Nanobody design against a VapC45 PIN-like domain

The target was a VapC45 PIN-like domain-containing protein from Geminocystaceae, possibly just one domain of the full protein.

Target sequence: MSKHHKFKHTYFIDRTLGKSVAKALQNLGVKVELHKNHFPSNSPDIEWLPIVSKKGWVVLTKDTNIGRNILEIKAMAYFKAKVFTLVSADLNNAKMIEIFEQTIEKIDNFATTNTAPFIAKIYKNSTIKLWKNHTKLNKNLKQK

Starting nanobody: EVQLVESGGGLVQAGGSLRLSCVASGIDLGTDILAWYRQPPGNERDWVATIFEDVTQYADSVKGRFTVSRDNAKNTLYLQMNSLEPEDTATYYCWDLEEQIWGQGTLVTVSS

This is the structural model for those sequences.
């Protein structure tokens, strides 16, 4: 019998997270979409990020460089992207699964209540902190 | 009707150069995210380069050799390909990411 799972968003799992994270979230009743099912393996962030944002999908990644490239920043602002990045370079798959399992309800609530575009960081203690809010990202659309 | 039409492909010797053009009709390219892809014979389509406004990004395999640009007055996307290598042999496609449309492709063959 299915349990209550009031998840409001569909989550796009980029290539930096393993398939096992996606499976773990699916087992909790989360709607997930995998990068490999939609894009070539060498597709850059600038290709897929606008497409998934237009679909209303929330991005989950551990790529520490997302949001540092001016092209990506402009695209996130223009397409109103919602991005969560896991902070910590040395986590094995089991730890990543545990963190996402413990955090996904908070992520879903955060994505519902925070104005796009944004980049938020997920920490291994299952806390979420806004890194770049809509004001900070949108100022990049006003450059000369 | 929205269309993208590539041209400028052909046979070139290794070390040579080609400039590809992609002419759009039915849309204004100036605000769209535009990209070049290539499909080597027998392989899947690979990303080459993207342009959005004045900002560009390239696949590592073509950095320093290829330059993407656009001319909004001619509604045309360009790919300047220098220092061509045999592994650059492919059909090259332009893609309008926002409209999600492809051109028909133009074949580039680089001989050794």
């Amino acid at each position: 019998m299915s349990k209550h799972h009031k998840f409001k968003h569909t989550y796009f799992i980029d290539r930096t997270l393993g398939k096992s994270v996606a499976k773990a979230l699916q087992n909790l009743g989360v709607k997930v979409e995998l990068h490999k099912n939609h894009f070539p393996s060498n597709s850059p962030d600038i290709e897929w990020l606008p497409i998934v944002s237009k679909k209303g999908w929330v991005v989950l990644t551990k790529d520490t460089n997302i949001g540092r490239n001016i092209l990506e920043i402009k695209a996130m602002a223009y397409f109103k992207a919602k991005v969560f990045t896991l902070v910590s370079a040395d986590l094995n798959n089991a730890k990543m699964i545990e963190i996402f399992e413990q955090t996904i309800e908070k992520i879903d609530n955060f994505a519902t209540t925070n104005t796009a575009p944004f980049i938020a960081k997920i920490y291994k203690n299952s806390t979420i902190k806004l890194w770049k809010n809509h004001t900070k990202l949108n100022k990049n659309l006003k450059q000369k | 009707e929205v269309q993208l039409v590539e041209s400028g492909g052909g046979l070139v010797q290794a070390g040579g150069s080609l400039r590809l053009s992609c002419v759009a009709s039915g849309i204004d390219l100036g605000t769209d995210i535009l990209a070049w892809y290539r499909q080597p014979p027998g392989n899947e389509r690979d990303w080459v380069a993207t342009i959005f406004e004045d900002v560009t990004q390239y696949a590592d395999s073509v950095k320093g050799r290829f330059t993407v640009s656009r001319d909004n007055a001619k509604n045309t996307l360009y790919l300047q390909m220098n220092s061509l290598e045999p592994e650059d042999t492919a059909t090259y496609y332009c893609w309008d990411l926002e409209e999600q449309i492809w051109g028909q492709g133009t074949l580039v063959t680089v001989s050794s």

The site was largely helical, with hydrophobic residues such as Ile46, Leu71, Tyr78 and Phe79 among charged ones such as Glu47, Lys54 and Lys74. Numbering ran sequentially along each chain, without an antibody scheme. Every structure here was computed, and every statement about binding is a prediction drawn from a modelled interface, not a measurement.

Each variant was compared with the template, the best design up to that point. The first template was the starting nanobody, which had no reliable docked position.

1. Val55Ala, in CDR2, strengthened the modelled interaction. The nanobody now settled into a defined pose, with Ala55 against the target's Leu71 and Lys74. A lone methyl group may have fitted where branched valine was awkward, though there were no earlier contacts to compare. This became the template.

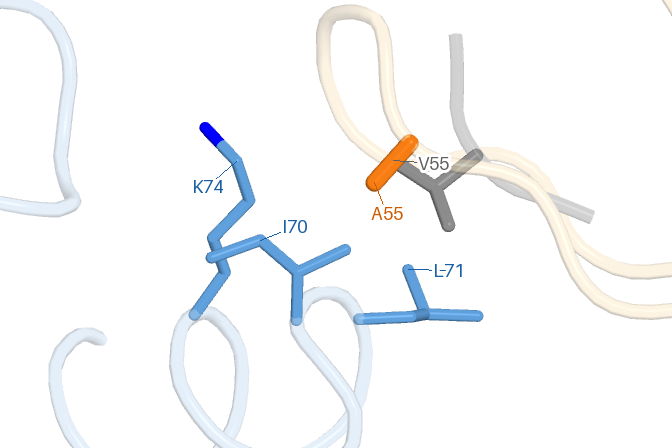
Val55Ala beside the target's Ile70, Leu71 and Lys74, with the old side chain gray, the new one orange and target residues blue. Throughout, dashed lines are the polar contacts of just the one model drawn; some don't hold up in repeat predictions, and the text doesn't count them.

2. Ile33Leu/Thr50Asp/Ala55Val made the modelled interaction far weaker, and the pose became uncertain. In the template, Ile33 of CDR1 had rested on the target's Ala75 and Phe79, and Thr50 of CDR2 on its Ile46 and Leu71. A charge against those hydrophobic residues was plausibly costly, but the variant also undid the alanine swap, so no single cause could be assigned.

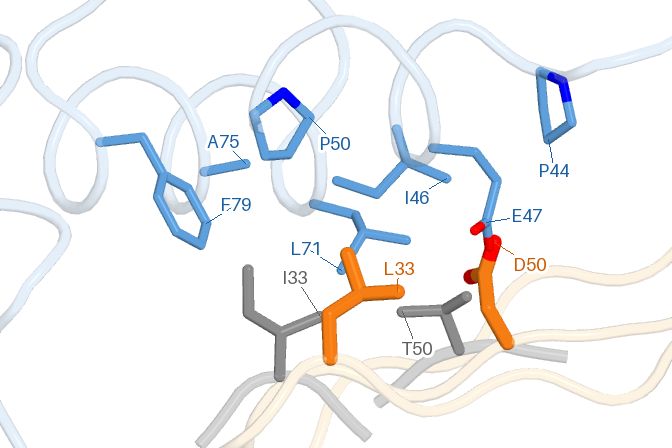
Ile33Leu and Thr50Asp near the target's Ile46, Leu71, Ala75 and Phe79.

3. With Leu97His, in CDR3, the modelled interaction was essentially unchanged. Leucine had touched the target's Pro50 and Phe79; histidine kept Pro50 and exchanged Phe79 for Glu47. It looked like an even trade, and the template kept leucine.

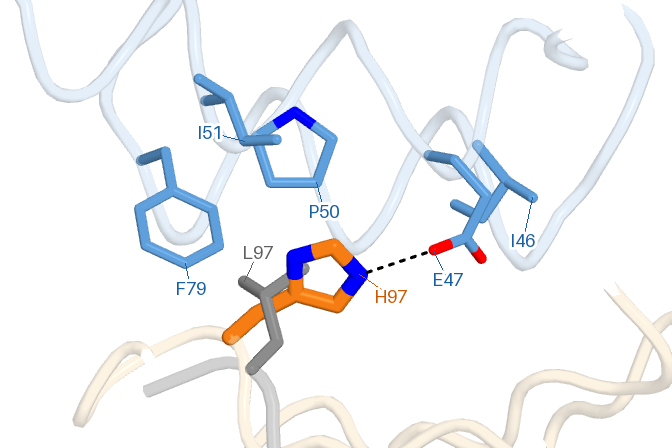
Leu97His with the target's Glu47, Pro50 and Phe79.

4. Leu97Tyr gave a stronger modelled interaction and was carried forward. Tyrosine retained leucine's contacts with the target's Pro50 and Phe79, reached its Ile51, and hydrogen-bonded to its Ile46 backbone. A ring tipped with a hydroxyl seemingly suited both the greasy surface and the polar backbone. Nearby, the binder's Glu98 lost a hydrogen bond to the target's Tyr78 but formed a salt bridge with its Lys54, which the binder's Gln100 now also touched.

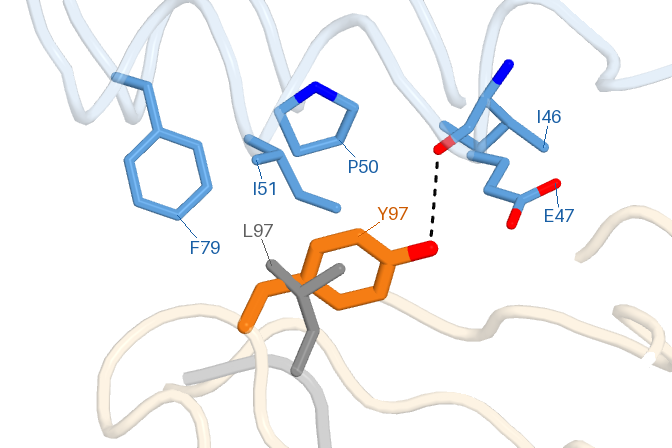
Leu97Tyr with the target's Ile46, Pro50, Ile51 and Phe79.

5. After Glu98Ile, also in CDR3, the modelled interaction grew stronger. Isoleucine gave up the salt bridge to the target's Lys54, kept the backbone hydrogen bond to it, and lay against the target's Tyr78. Exposed ion pairs often contribute little because water competes for both partners, so covering an aromatic ring was probably worth more. The swap joined the template.

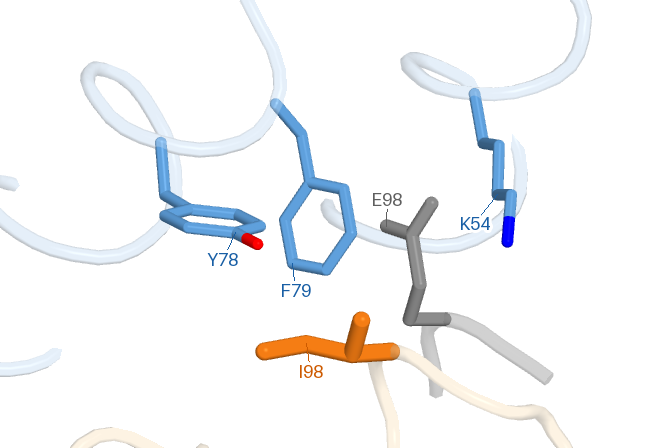
Glu98Ile with the target's Lys54, Tyr78 and Phe79.

6. Thr56Ile, in CDR2, left the modelled interaction about where it was. Both side chains only grazed the target's Leu71, so the extra hydrophobicity apparently had little to act on. Threonine stayed.

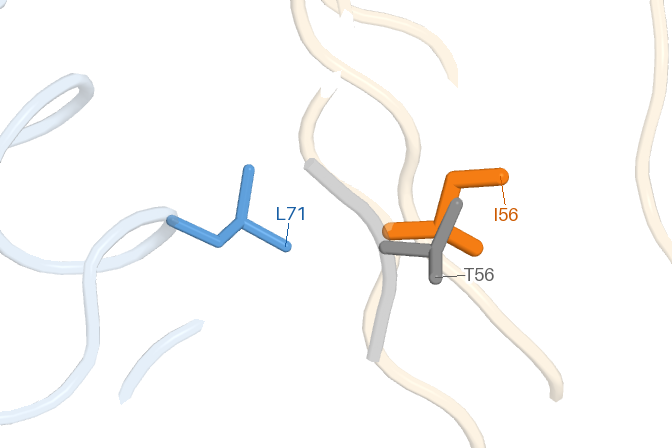
Thr56Ile near the target's Leu71.

7. Ile33Met made no real difference to the modelled interaction. Isoleucine now lay on the target's Tyr78 and Phe79; the longer, flexible methionine kept Phe79 and traded Tyr78 for Ile46, Pro50 and Ala75. The binder's Thr31 also gained a hydrogen bond to the target's Gln143. The contacts did not explain why this brought no gain, and the template stood.

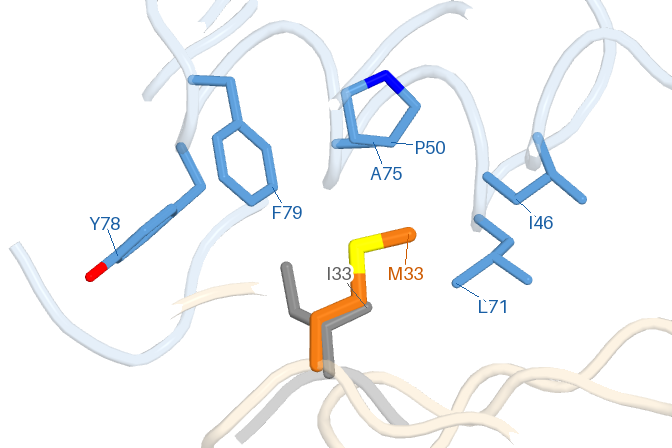
Ile33Met among the target's Ile46, Pro50, Ala75, Tyr78 and Phe79.

8. Tyr97Phe weakened the modelled interaction and was set aside. Removing the hydroxyl cost the hydrogen bond to the target's Ile46 backbone, and the ring left Ile46 and Phe79 to sit against Glu47 and Pro50. As with histidine, a ring alone seemed insufficient; the hydroxyl probably held tyrosine in place.

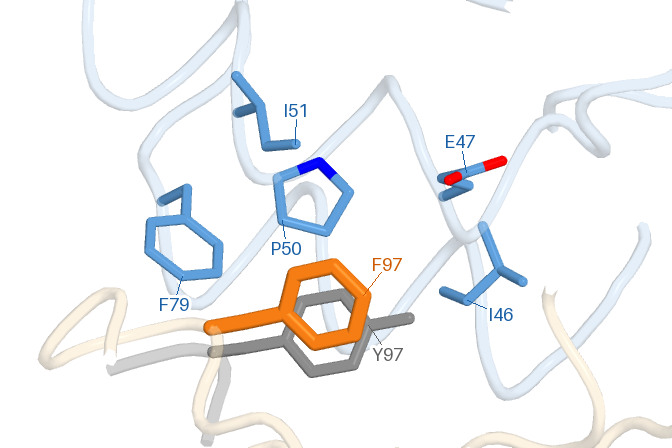
Tyr97Phe with the target's Ile46, Glu47, Pro50 and Phe79.

9. Under Gly30Phe/Phe52Thr/Tyr97Phe, the modelled interaction became far weaker, with no dependable pose. Gly30, in CDR1, had only brushed the target's Gln143, whereas Phe52, in CDR2, had spanned its Lys74, Tyr78 and Leu141. Tyr97Phe alone had done less damage, so the new bulk at 30, the missing ring at 52, or both presumably added to it. None was kept.

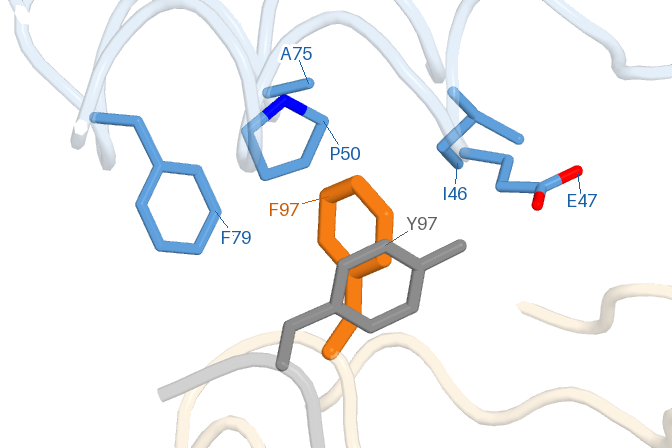
Tyr97Phe near the target's Ile46, Pro50 and Phe79.

10. Thr50Lys sharply weakened the modelled interaction and was dropped. Threonine had nestled against the target's Ile46 and Leu71, and with lysine the nanobody no longer docked convincingly. A long, charged side chain probably found neither room nor a partner there, echoing the variant that carried aspartate.

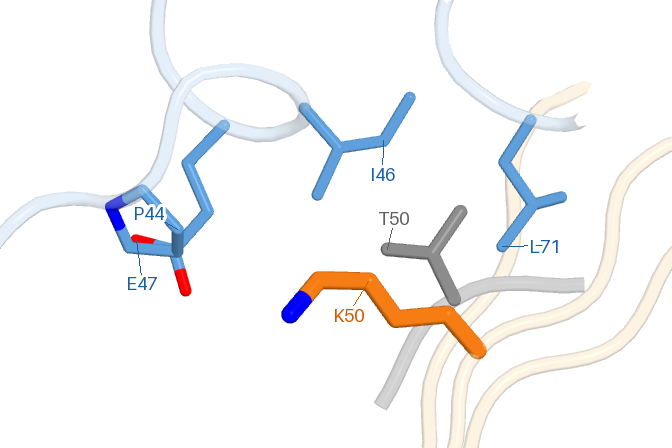
Thr50Lys near the target's Ile46, Glu47 and Leu71.

11. The modelled interaction was far weaker with Phe52Gly/Gln57Leu/Ile98Val, and no trustworthy pose emerged. The swaps removed the ring lying on the target's Lys74, Tyr78 and Leu141, changed a CDR2 contact with its Ile46, and shortened the CDR3 side chain on its Tyr78. Losing the whole ring was a likely cause, though not an isolated one. The template stood.

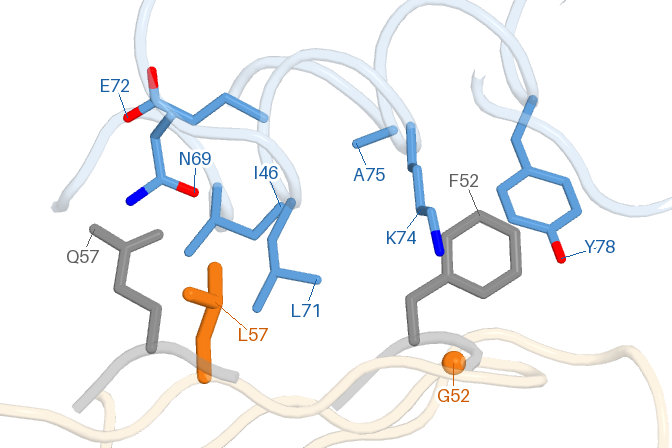
Phe52Gly and Gln57Leu near the target's Ile46, Leu71, Lys74 and Tyr78.

12. Phe52Ile, made alone, left the modelled interaction far weaker and was rejected. Isoleucine kept the target's Lys74 but met Leu71 and Ala75 instead of Tyr78 and Leu141. The binder's Tyr97 lost its hydrogen bond to the target's Ile46 backbone, although it and Ile98 picked up packing on the target's Ile51 and Phe79, respectively. Hydrophobicity alone apparently could not replace the reach of a flat ring.

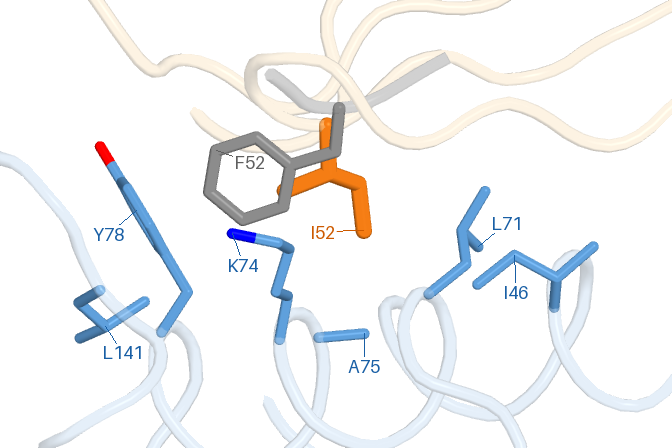
Phe52Ile with the target's Leu71, Lys74, Ala75, Tyr78 and Leu141.

13. Ile51Ala/Glu53Pro/Gln57Met, all in CDR2, greatly weakened the modelled interaction, leaving the pose unresolved. The binder's Ile51 had scarcely met the target's Leu71, Glu53 had formed a salt bridge with its Lys74, and Gln57 had touched its Ile46. Proline might have distorted the loop, or alanine removed internal support, but these effects could not be separated. All three were discarded.

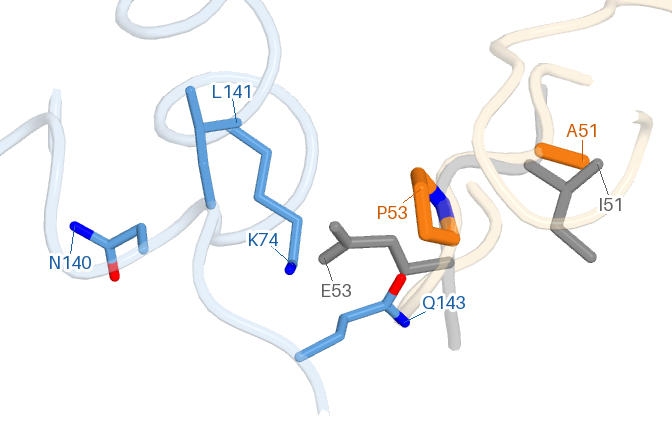
Glu53Pro and Ile51Ala, laid onto the earlier design's pose, near the target's Lys74, Asn140 and Leu141.

14. With Gln57Leu, the modelled interaction held roughly steady. Leucine kept glutamine's contact with the target's Ile46 and added Asn69 and Leu71, to no evident benefit. This swap was therefore unlikely to have driven the loss in variant 11. Glutamine stayed.

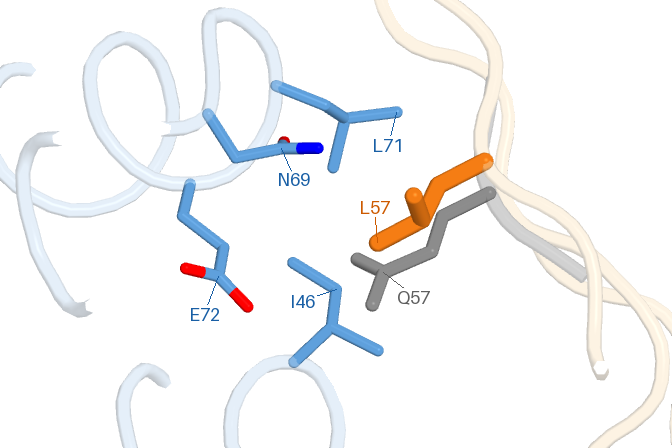
Gln57Leu with the target's Ile46, Asn69 and Leu71.

15. Asp32Ser/Ile33Met/Glu53Gln strengthened the modelled interaction, and all three entered the template. Position 32, in CDR1, had no lasting contact before or after. Met33 kept the target's Phe79 and exchanged Tyr78 for Ile46 and Ala75. Gln53 replaced the salt bridge to the target's Lys74 with a hydrogen bond, bonded to its Lys142 backbone, and lay against Lys74, Leu141 and Lys142. Meanwhile the binder's Asp54 took up a salt bridge with Lys74. Methionine alone had been neutral, so this polar network was a plausible source of the gain, but neither other swap was tested singly.

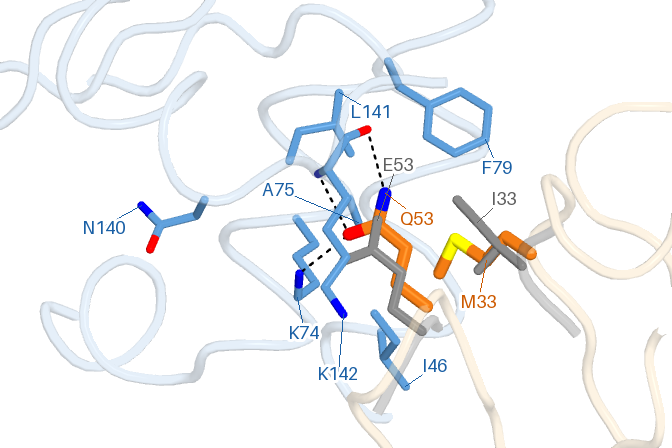
Glu53Gln and Ile33Met with the target's Ile46, Lys74, Phe79, Leu141 and Lys142.

16. Phe52Val/Asp54Glu/Ala55Val produced a far weaker modelled interaction and was not kept. Val52 reached the target's Leu71 and Lys74 but not Tyr78 or Leu141, Glu54 lost aspartate's salt bridges to Lys74 and Lys142, and Val55 shifted from Lys74 toward Ile70. The binder's Met33, Tyr37 and Gln53 also lost their respective contacts with the target's Phe79, Glu47 and Leu141. New hydrogen bonds from the binder's Thr31 and Gln53 evidently did not compensate. Any of the three swaps could have contributed.

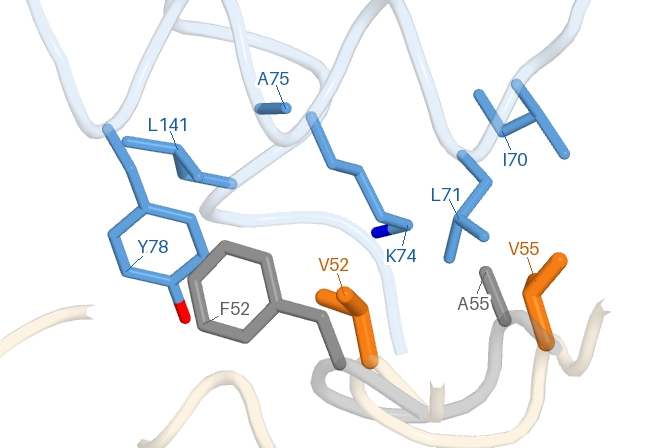
Phe52Val and Ala55Val with the target's Ile70, Leu71, Lys74 and Tyr78.

17. Thr50Leu made the modelled interaction far weaker, so threonine remained. Leucine touched the same target residues, Ile46 and Leu71, and the binder's Met33, Tyr97 and Ile98 even gained packing. However, Tyr97 lost its hydrogen bond to the Ile46 backbone. Since an uncharged replacement also fared badly, this spot probably demanded threonine's compact shape, with extra bulk nudging the interface out of register.

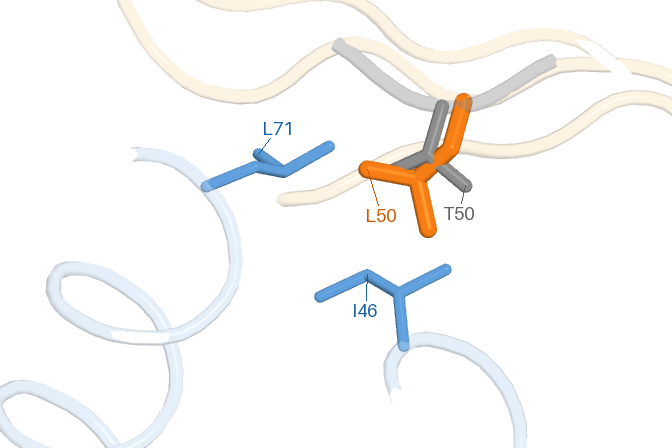
Thr50Leu with the target's Ile46 and Leu71.

The best design was variant 15, which carried Asp32Ser/Ile33Met/Glu53Gln/Val55Ala/Leu97Tyr/Glu98Ile. Its modelled interaction was far stronger than at the start, and its interface was predicted with confidence.

Final nanobody: EVQLVESGGGLVQAGGSLRLSCVASGIDLGTSMLAWYRQPPGNERDWVATIFQDATQYADSVKGRFTVSRDNAKNTLYLQMNSLEPEDTATYYCWDYIEQIWGQGTLVTVSS

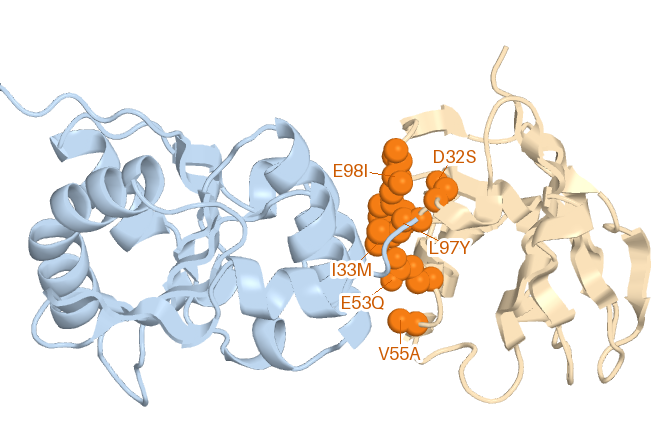
The final complex, with the target pale blue, the binder pale orange and side chains that differ from the start as orange spheres.

What did this target want? In CDR2, the predictions favored compact Thr50 against the target's Ile46 and Leu71, aromatic Phe52 across its Lys74, Tyr78 and Leu141, and small Ala55 beside its Leu71 and Lys74. The best model paired neutral Gln53 and acidic Asp54 with the target's Lys74 and Lys142, though their separate contributions remained untested.

In CDR3, the predictions favored Tyr97, hydrogen-bonded to the target's Ile46 backbone, and hydrophobic Ile98 on its Tyr78. Position 33 accepted isoleucine or methionine against the target's Phe79, and positions 56 and 57 tolerated hydrophobic swaps without gain. The binder's framework Tyr37 and Trp47, never varied, completed the interface at the target's Glu47, Pro44 and Ile46.

The changes to avoid, by these predictions, were bulk or charge at binder position 50, loss of the ring at 52, a return to valine at 55, and removal of the hydroxyl at 97.